An exposed phenylalanine gives this site its character: a large greasy ring on a helix, with arginines on either side of it. The target is a bacterial DNA-binding transcriptional regulator of the MarR family, and the binder is an antibody Fv, a heavy-chain and a light-chain variable domain. Structures and binding outcomes alike are computed from predicted interfaces, and nothing here has been measured.

Target sequence: MTRNDASHAALSDAEELGHEGRAGHEDHAMLKLWLRMLASTTQIEAEIRRRLRERFGISLARFDYMAQLHRYKDGLKMRVLSRYLMVTGGNVTGLTDELEREGMVARAPSPDDRRAWIVSLTPAGRRTFETMASEHEQWILEMFSGLDMKTVKQMHSQLGLLRVHVMRGEAGVEEG

Starting design, heavy chain and light chain: VH: EVQLQESGPSLVKPSQTLSLTCSVTGVSITRMFANWIRKFPGNKFEYMGYIPLGAILFYNPSLKSRISFTRDTSKNQFYLKLNSVTTEDTATYYCAIYLFQIWGAGTTVTVSS VL: DVVMTQSPVSLPVSLGDQASISCRSSQSLLYNKRNTYLHWFLQKPGQSPKLLIYKVTDRLSGVPDRFSGSGSGTDFTFKISRVEAEDLGVYFCFQDTESPITFGGGTKLEIK

Predicted starting complex, target first:
């Protein structure tokens, strides 16, 4: 995947919205912020995907899937896991089948709903993820190297406020 | 049908490096982890470790200083190297995928002067 | 390392008999509230190992229902309800609850 169809699309959208010439400096500050966030996260994600492929032969989707299960040693219902992942067309069943075949996850019936499955990491899956997560953390430290801690803390705080603000807007719209 | 076959020398001298190949047919190894296991005389199995492309994800700590794993996805092969072998490394060596669900036939390696 | 102890070392049987193999671990193999990673496989002479039972009780696809597993904690049992000639070989337990993976010493199932 190229550096990004999303980055390219975002730039095209900014050009359409800039029909007022130089209007983007004040009247479009929110859109400019969004486009910069999009570009930054896209670049970071692309580098993570590249390193996961090169080091471990694993997709970001499989890494994120295992990360969610790592947080919950006793497992998650597949429906809950799908909701957490924000992934790839809802291919949770396919990822579960692959990882189970490889011995990385196990399914068990839910005690409170016999038609539901609980998925958890096996010991092998947990060891695999912890090794990859350790290197992944070092990649993040490397990519953010050179930023002072005050800047990092400010960005973290402001992004947290943004999440709360967006969630309030969604509360006024059907959550689906 | 998925199949695994180990290959390499049947005799290795002490202090040399043992190099083994696991060839896989019927499935691409690009998304899987190979396990290496060995069986000593007397029916004693020892788990050696597993690896994706270019990195060891887990290995038996008793082998830490001597073992390395690699793979070549274009040849659909996994590789094991074990340095500084002794007669105690005499064993039948297996590769397995899907954890332990599919095993190769094994290759017997004798370490002797 | 978790020590896995199998008994008996050799189990002579007649065809049609029930066979029972014990596997004990030096510590509990309970991994979480739902899972115990204790497994069984068979190796016949000159053949590749074949996994039979996963997580104490779960038969792999194609494994006959005359094979069963049970147990919990540190004590596990593998049973064959009616031994057939194709069942002869060496049976092994192993555990993946704790790292590293460790194996039992094997139980040879053979004809009297």
């Amino acid at each position: 995947m190229t550096r990004n169809d999303a980055s390219h699309a975002a730039l095209s959208d900014a050009e359409e919205l800039g029909h007022e010439g130089r209007a983007g400096h004040e009247d479009h500050a929110m859109l400019k912020l969004w486009l910069r966030m999009l570009a930054s996260t896209t670049q970071i994600e692309a580098e993570i995907r590249r390193r996961l492929r090169e080091r471990f032969g694993i997709s970001l989707a499989r890494f994120d899937y295992m990360a969610q299960l790592h947080r919950y040693k006793d497992g998650l219902k597949m429906r809950v896991l799908s909701r957490y992942l924000m992934v790839t067309g809802g291919n949770v069943t396919g990822l579960t089948d692959e990882l189970e075949r490889e011995g990385m996850v196990a399914r068990a019936p839910s005690p409170d709903d016999r038609r539901a499955w609980i998925v958890s990491l096996t010991p092998a899956g947990r060891r695999t993820f912890e090794t990859m997560a350790s290197e992944h953390e070092q990649w993040i430290l490397e990519m953010f190297s050179g930023l002072d801690m005050k800047t990092v803390k400010q960005m973290h705080s402001q992004l947290g406020l943004l999440r709360v603000h967006v969630m309030r807007g969604e509360a006024g719209v059907e959550e689906g | 049908e998925v199949q695994l076959q180990e290959s390499g020398p049947s005799l290795v001298k002490p202090s040399q490096t043992l190099s083994l190949t696991c060839s896989v047919t019927g499935v691409s190894i690009t998304r899987m982890f190979a396990n290496w296991i060995r069986k000593f005389p007397g029916n004693k199995f020892e788990y050696m470790g597993y690896i994706p492309l270019g990195a060891i994800l887990f290995y038996n700590p008793s082998l830490k200083s001597r073992i390395s794993f690699t793979r070549d996805t274009s040849k659909n092969q996994f590789y094991l190297k074990l340095n500084s072998v002794t007669t105690e490394d005499t064993a039948t060596y297996y590769c397995a995928i899907y954890l332990f669900q599919i095993w190769g036939a094994g290759t017997t390696v004798t370490v002797s002067s | 390392d978790v020590v896995m102890t199998q008994s008996p070392v050799s189990l002579p049987v007649s065809l049609g008999d029930q066979a029972s193999i014990s596997c004990r671990s030096s510590q509990s193999l309970l991994y979480n509230k739902r899972n115990t990673y204790l497994h069984w496989f068979l190796q016949k002479p000159g053949q590749s190992p074949k996994l039979l039972i996963y997580k104490v009780t779960d038969r792999l696809s194609g494994v006959p229902d005359r094979f069963s597993g049970s147990g919990s904690g540190t004590d596990f049992t593998f049973k064959i309800s009616r031994v057939e000639a194709e069942d002869l070989g060496v049976y092994f337990c192993f555990q993946d609850t704790e790292s590293p993976i460790t194996f039992g010493g094997g139980t040879k199932l053979e004809i009297k």

Residues are numbered sequentially along each chain. The phenylalanine is F56 of the target, flanked by R55 and, a turn or two along, R62. Around it lie a greasy patch (I58, M104, M132), a charged stretch (R101, E102) and, further off, a mixed surface (K73, D74, S120, P123, R127). In the starting model the heavy chain covers the F56 side, and the light chain covers the K73 side. Each trial below alters the best design so far, called the parent.

## Trial 1: heavy-chain R31S/A55G and light-chain D96N

Heavy-chain R31, in CDR-H1, forms a salt bridge with target E98 but sits close to the like charge of R62. Heavy-chain A55, in CDR-H2, rests against F56, and light-chain D96, in CDR-L3, pairs with R127. For binding to the target, this combination is predicted to be very harmful, and the parent stands. The model no longer places the binder with confidence, so there are no new contacts to read. One plausible reason is that two charged partnerships disappear at once, but the three mutations cannot be separated.

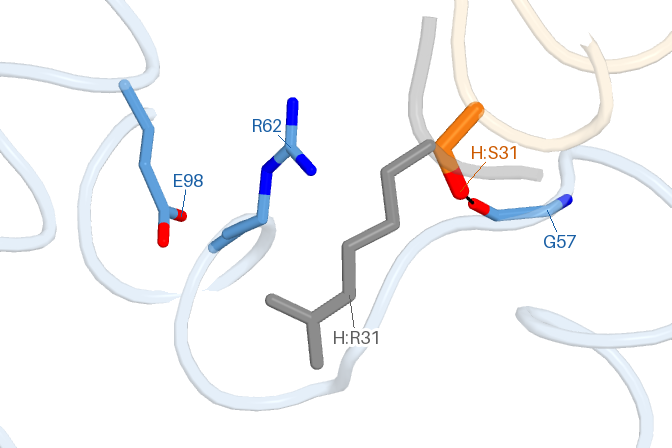
Close-up of heavy-chain R31S with target residues G57, R62 and E98; the old side chain is gray, the new one orange and the target blue. Dashes in these pictures mark polar contacts in a single prediction; some don't hold up in repeat predictions, and the text doesn't count them.

## Trial 2: heavy-chain G54Y and light-chain Y31G

Heavy-chain G54, in CDR-H2, only grazes target R55. Light-chain Y31, in CDR-L1, lays its ring against K73, T122 and P123. As for G54Y with Y31G, the binder ends up far worse in the prediction, and neither mutation is kept. Again the model offers no reliable placement. Glycine has no side chain with which to replace the tyrosine's packing, which probably contributes; whether the bulky Y54 also does harm is left open.

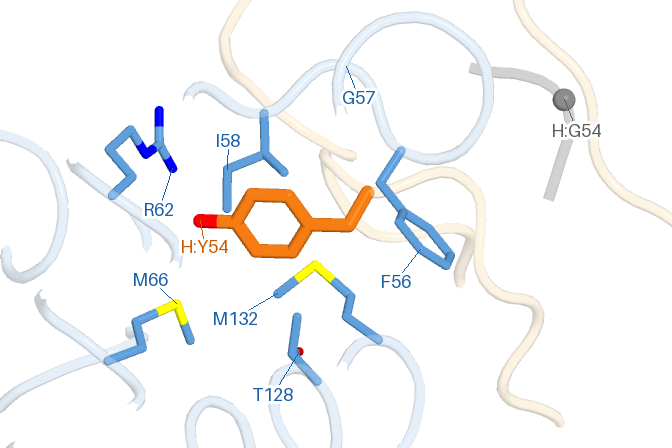
Close-up of heavy-chain G54Y, laid onto the earlier design's pose, with target residues F56, I58, R62 and M132 among those drawn.

## Trial 3: heavy-chain T30S/Y98G

Heavy-chain T30, in CDR-H1, lies at the margin near target G57. Heavy-chain Y98, in CDR-H3, packs against R101. With T30S/Y98G introduced, the predicted affinity of the binder for the target rises, and both mutations pass into the new parent. Neither S30 nor G98 keeps a steady contact. The gains are elsewhere: heavy-chain F33 now reaches A124, Y50 hydrogen-bonds to R127 and L53 meets M104, while A55 loses F56. Removing a bulky ring may let neighboring residues settle closer, though that is only an inference.

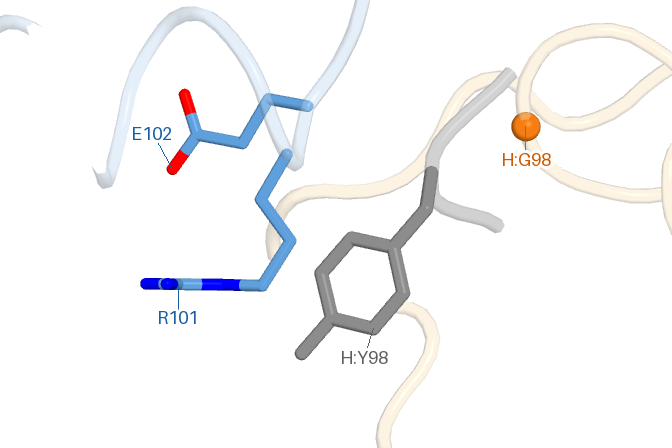
Close-up of heavy-chain Y98G with target residues R101 and E102.

## Trial 4: heavy-chain P52V/G54K

Both positions are in CDR-H2. Heavy-chain P52 packs on target T128, and G54 has only slight contact with R55 and F56. For binding to the target, P52V/G54K is predicted to be beneficial, and both mutations are carried forward. The K54 side chain hydrogen-bonds to the backbone of E54 and lies along R55 and F56, whereas V52 touches M104 and T128 only lightly. The likely reason is reach: a long, flexible lysine makes contacts that glycine cannot. Some contacts made by Y50 and L53 are lost in exchange.

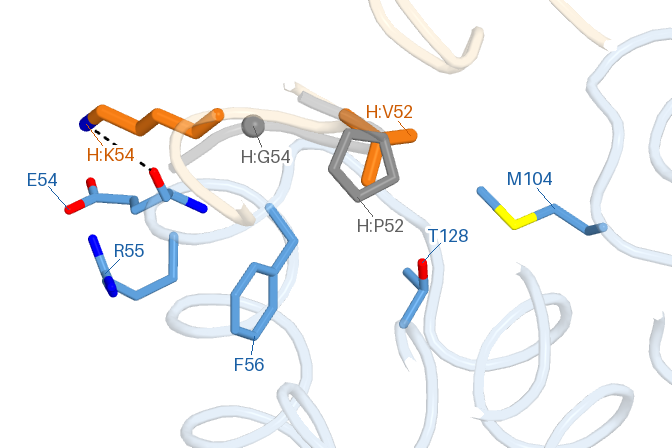
Close-up of heavy-chain P52V and G54K with target residues E54, R55, F56, M104 and T128.

## Trial 5: heavy-chain G98D and light-chain Y31K

Heavy-chain G98 lies near target R101 and E102 without firm contact. Light-chain Y31 packs on K73 and P123. As for G98D with Y31K, the binder ends up binding worse by prediction, and the parent is kept. D98 has little contact with R101, and K31 has little with K73. Heavy-chain R31 also loses a salt bridge with E102, although light-chain D96 regains its bridge to R127. A lysine facing K73 sets like charges together and gives up the ring's packing, a probable part of the cost.

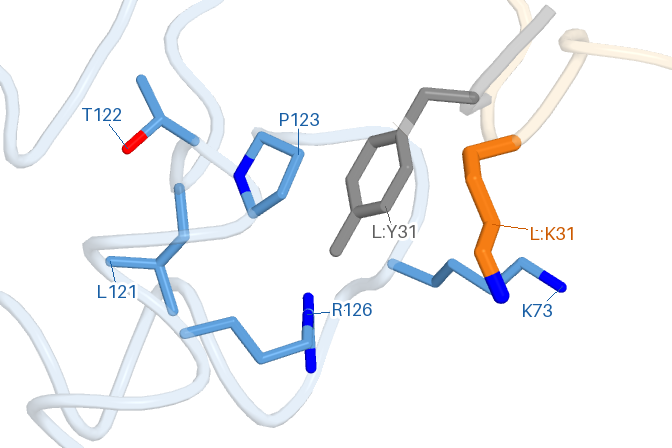
Close-up of light-chain Y31K with target residues K73, L121, T122, P123 and R126.

## Trial 6: heavy-chain V52L/L53I and light-chain N32R

Heavy-chain V52 makes light contact with target M104 and T128, while its neighbor L53 packs on F56, I58 and M132. Light-chain N32, in CDR-L1, hydrogen-bonds to the backbone of K73 and to S120. With these three mutations introduced, the predicted affinity falls, and none is retained. L52 gains packing on M104, but I53 keeps only F56. R32 still lies against K73, has lost both hydrogen bonds and comes close to R126. Adding positive charge beside basic residues is a reasonable suspect, with the share of each mutation unknown.

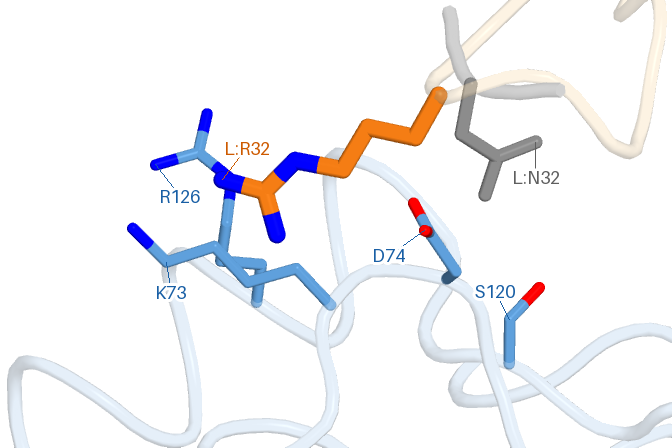
Close-up of light-chain N32R with target residues K73, D74, S120 and R126.

## Trial 7: heavy-chain F33M/L53I and light-chain S99L

Heavy-chain F33, in CDR-H1, packs on target G103, M104 and A124. L53 again covers F56, I58 and M132, and light-chain S99, in CDR-L3, is just within reach of R127. For binding to the target, the combination is predicted to be harmful, and the parent is unchanged. M33 keeps only A124, and I53 loses M132. L99 does pack on R127, evidently without making up the difference. The likeliest reason is the thinner greasy contact around M104 and M132.

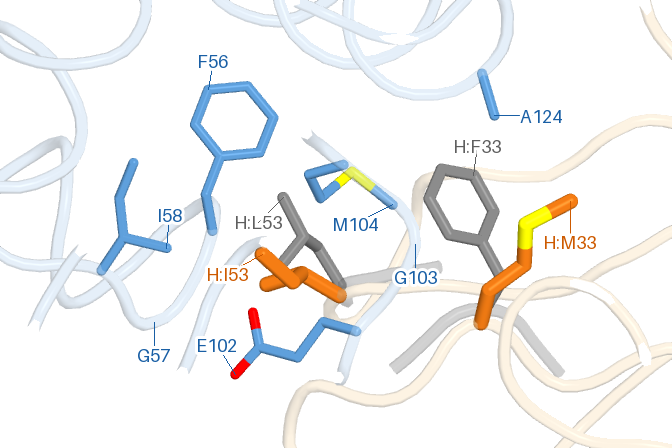
Close-up of heavy-chain F33M and L53I with target residues F56, I58, G103, M104 and A124 among those drawn.

## Trial 8: heavy-chain R31H/A55V

Heavy-chain R31 now has a salt bridge with target E102, yet still crowds the like-charged R62. A55 has no steady partner. As for R31H/A55V, the binder ends up binding better in the prediction, and both mutations join the parent. The H31 side chain hydrogen-bonds to the backbone of G57 while still packing on R62 and E102, and V55 packs on R55 and F56. Histidine, usually neutral, probably eases the repulsion from R62 while keeping enough bulk to make contact.

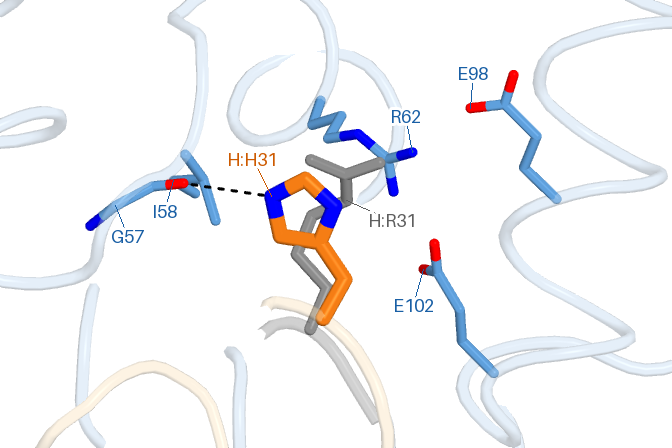
Close-up of heavy-chain R31H with target residues G57, I58, R62, E98 and E102.

## Trial 9: heavy-chain K54A and light-chain T97A/S99N

Heavy-chain K54 hydrogen-bonds to the backbone of target E54 and packs on F56 and G57. Light-chain T97 and S99, both in CDR-L3, lie loosely near P123 and R127 respectively. With these mutations introduced, the predicted affinity holds steady, and the parent is retained. A54 keeps only a faint contact with R55, A97 changes little, and N99 gains a hydrogen bond to R127. The new polar contact may offset the lost lysine contacts, but the trial cannot show this directly.

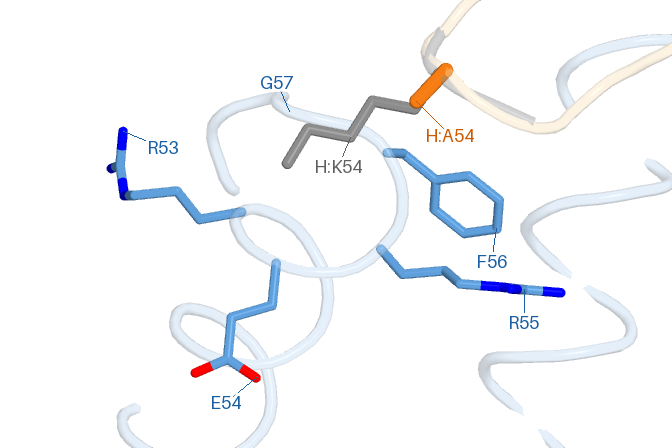
Close-up of heavy-chain K54A with target residues R53, E54, R55, F56 and G57.

## Trial 10: heavy-chain F33Q/I56A and light-chain T97F

Heavy-chain F33 packs on target G103, M104 and A124. I56, in CDR-H2, packs on F56 and T131, and light-chain T97 lies near P123. For binding to the target, this set is predicted to be severely harmful, and nothing is carried forward. The model loses confidence in the whole placement. Polar glutamine and small alanine are both poor substitutes for greasy bulk, which fits the result, though F97 may share the blame.

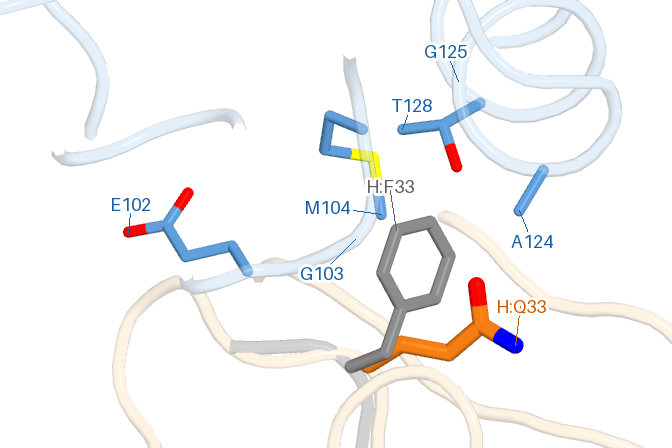
Close-up of heavy-chain F33Q with target residues E102, G103, M104, A124 and T128 among those drawn.

## Trial 11: heavy-chain M32F and light-chain R34Y/D96T

Heavy-chain M32, in CDR-H1, packs on target R101 and E102. Light-chain R34, in CDR-L1, packs on A108, P111 and I118, and D96 is now only loosely near P123. As for M32F with R34Y/D96T, the binder ends up binding better by prediction, and all three mutations are adopted. F32 touches the same two residues as before, Y34 keeps P111 and I118, and T96 still has little contact. Light-chain S99 gains a hydrogen bond to R127. An aromatic ring suits a positively charged arginine such as R101, but the contacts explain only part of this gain.

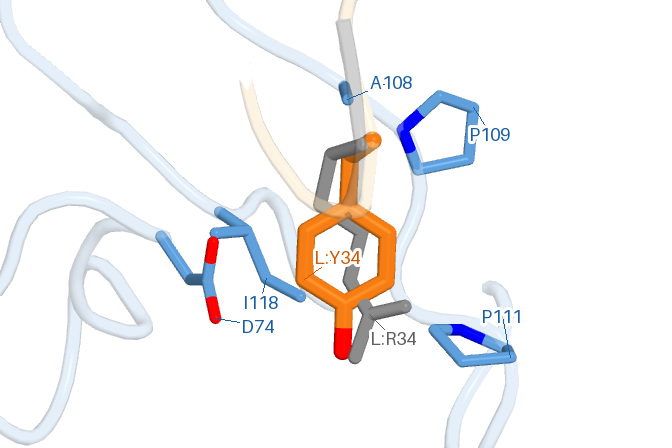
Close-up of light-chain R34Y with target residues D74, A108, P109, P111 and I118.

## Trial 12: heavy-chain F32R/L53I and light-chain T97P

Heavy-chain F32 packs on target R101 and E102, and L53 packs on F56, I58, M104 and M132. Light-chain T97 remains near P123. With these mutations introduced, the predicted affinity falls sharply, and the parent stands. R32 still packs on E102 but now faces the like charge of R101. I53 keeps F56 and M104 only, and P97 changes little. F33 also loses its backbone hydrogen bond with E102. Repulsion between the two arginines is the simplest partial explanation.

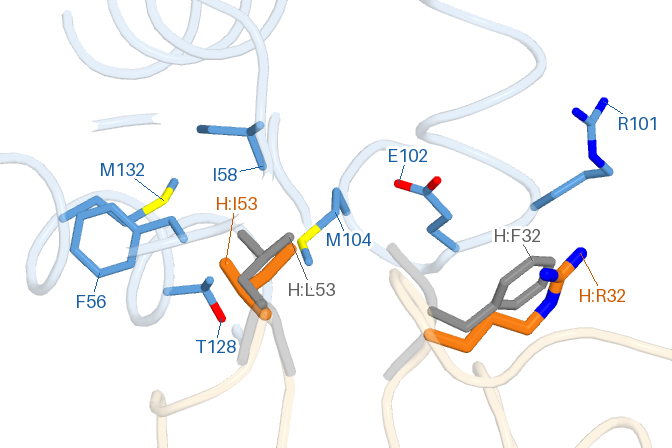
Close-up of heavy-chain F32R and L53I with target residues F56, I58, R101, E102, M104 and M132 among those drawn.

## Trial 13: heavy-chain Y50H and light-chain Y34H/N35P

Heavy-chain Y50, in CDR-H2, lies loosely near target A124, R127 and T128. Light-chain Y34 packs on P111 and I118, and its neighbor N35 hydrogen-bonds to S120. For binding to the target, the combination is predicted to be harmful, and it is dropped. H50 has no steady contact. H34 swings its contacts to K73, D74 and S120, while P35 packs on A108. Light-chain Y31 and N32 both lose K73. Proline's side chain cannot hydrogen-bond to S120 as asparagine's does, a likely part of the loss.

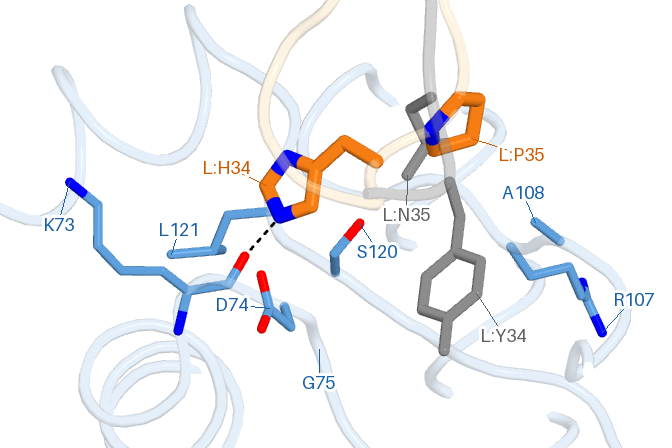
Close-up of light-chain Y34H and N35P with target residues K73, D74, A108 and S120 among those drawn.

## Trial 14: heavy-chain F33V/L53N and light-chain N35G

Heavy-chain F33 packs on target G103, M104 and A124 and shares a backbone hydrogen bond with E102. L53 covers F56, I58, M104 and M132, and light-chain N35 bonds to S120. As for F33V/L53N with N35G, the binder ends up far worse in the prediction, and the parent is kept. No trustworthy placement emerges. Valine is smaller than phenylalanine, and asparagine is polar where leucine met greasy residues, so a weakened core is the probable reason.

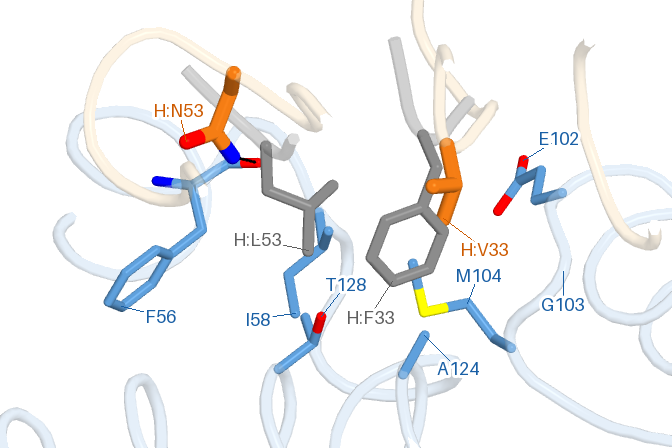
Close-up of heavy-chain F33V and L53N with target residues F56, I58, G103, M104 and A124 among those drawn.

## Trial 15: heavy-chain Y50G and light-chain N35R

Heavy-chain Y50 has only loose contact with target A124, R127 and T128, and light-chain N35 hydrogen-bonds to S120. With Y50G and N35R introduced, the predicted affinity falls, and neither mutation is kept. G50 touches nothing steadily. The R35 side chain bonds to the backbone of R107 and packs on A108, giving up S120. The F33 backbone bond with E102 and the S99 bond to R127 also vanish. The larger, charged arginine may disturb a spot that suits compact asparagine.

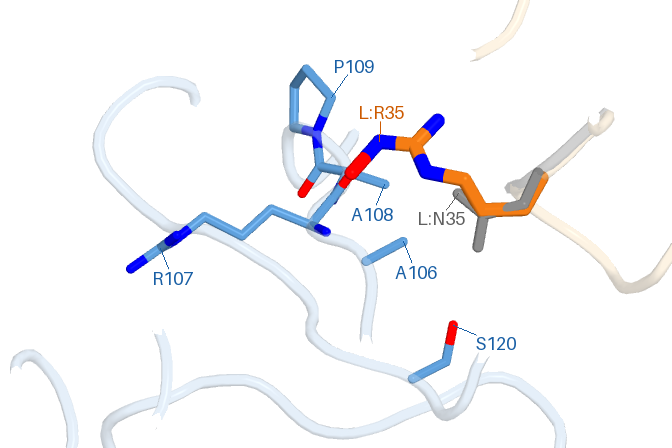
Close-up of light-chain N35R with target residues A106, R107, A108, P109 and S120.

## Trial 16: heavy-chain I56V and light-chain Y34G/T97P

Heavy-chain I56 packs on target F56, T131 and M132. Light-chain Y34 packs on P111 and I118, and T97 sits near P123. For binding to the target, these mutations are predicted to be harmful, and the parent is unchanged. V56 gains T128 but loses M132, G34 has only a trace of contact with A108, and P97 changes little. The plainest reason is lost side-chain bulk, at position 34 above all.

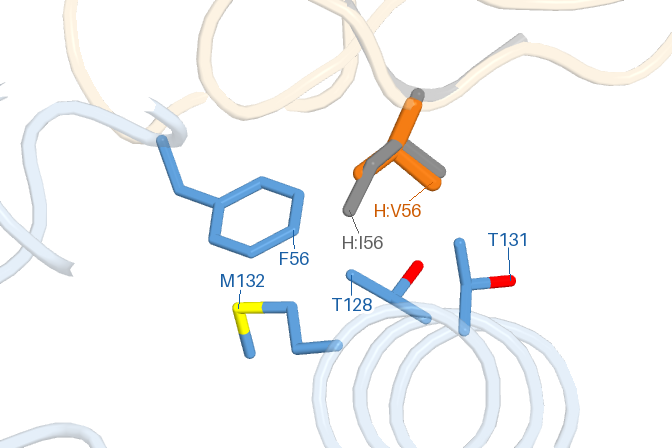
Close-up of heavy-chain I56V with target residues F56, T128, T131 and M132.

## Trial 17: heavy-chain F33L/L53I

Heavy-chain F33 packs on target G103, M104 and A124 beside its backbone bond to E102, and L53 packs on F56, I58, M104 and M132. As for F33L/L53I, the binder ends up binding worse by prediction, and the parent stands. L33 reproduces every listed contact of F33, whereas I53 retains only F56. The lost greasy contact at position 53 is the likelier reason, although losing the aromatic ring at 33 may also matter.

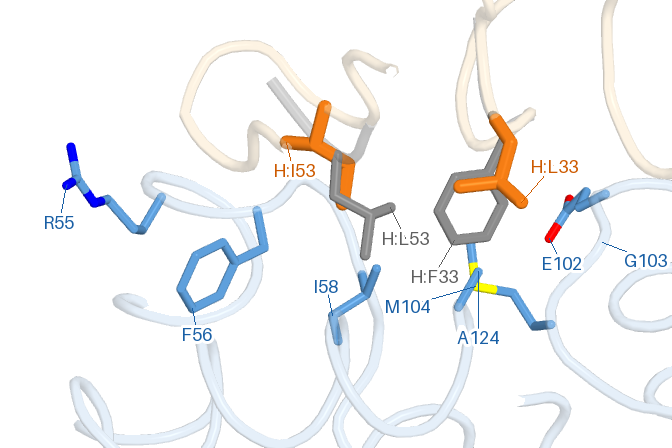
Close-up of heavy-chain F33L and L53I with target residues F56, I58, E102, M104 and A124 among those drawn.

## The final design

The overall best is the design from trial 11, predicted to bind far better than the start. It carries heavy-chain T30S, R31H, M32F, P52V, G54K, A55V and Y98G, and light-chain R34Y and D96T.

Final design, heavy chain and light chain: VH: EVQLQESGPSLVKPSQTLSLTCSVTGVSISHFFANWIRKFPGNKFEYMGYIVLKVILFYNPSLKSRISFTRDTSKNQFYLKLNSVTTEDTATYYCAIGLFQIWGAGTTVTVSS VL: DVVMTQSPVSLPVSLGDQASISCRSSQSLLYNKYNTYLHWFLQKPGQSPKLLIYKVTDRLSGVPDRFSGSGSGTDFTFKISRVEAEDLGVYFCFQTTESPITFGGGTKLEIK

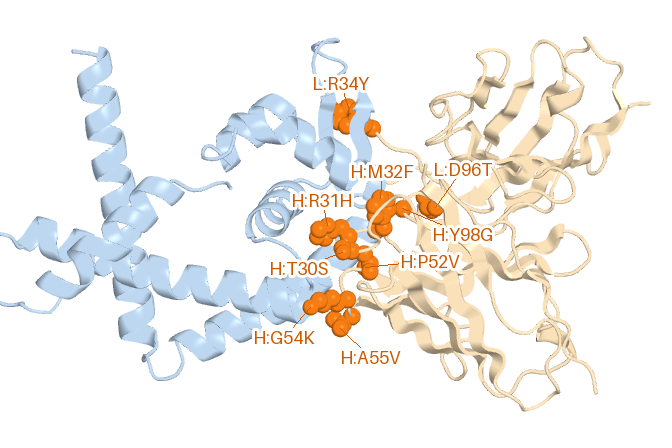
The whole final complex, target pale blue and binder pale orange, with the side chains that differ from the start as orange spheres.

## What this target wants from a binder

The predictions favor a greasy heavy-chain surface over F56 and its neighbors. Heavy-chain L53, V55 and I56 share F56, with L53 and I56 extending to M132, while F33 covers M104 and A124. Every replacement tried at 33, 53 or 56 belongs to a losing trial, even conservative ones, so large hydrophobic side chains look best kept there. No trial isolates a single mutation, so this remains a pattern and not a proof.

Beside the arginines, the predictions favor rings over added positive charge. Heavy-chain F32 suits R101, and H31 suits R62 and E102. Arginine at 32 appears only in a sharp loss. K54 is a useful reach toward E54, but its replacement by alanine in trial 9 costs nothing overall, so it looks helpful and not essential.

On the light chain, Y31 wants its ring against K73 and P123, and Y34 wants its ring against P111 and I118. N32 and N35 want compact, polar side chains that can hydrogen-bond, N32 to K73 and S120 and N35 to S120. Glycine, proline or extra positive charge in this stretch accompanies losses throughout. Position 97 is best left small: phenylalanine and proline occur only in losing sets, while alanine is tolerated in trial 9. At heavy-chain 98, glycine is preferred over the original tyrosine and over aspartate, as far as combined mutations can show.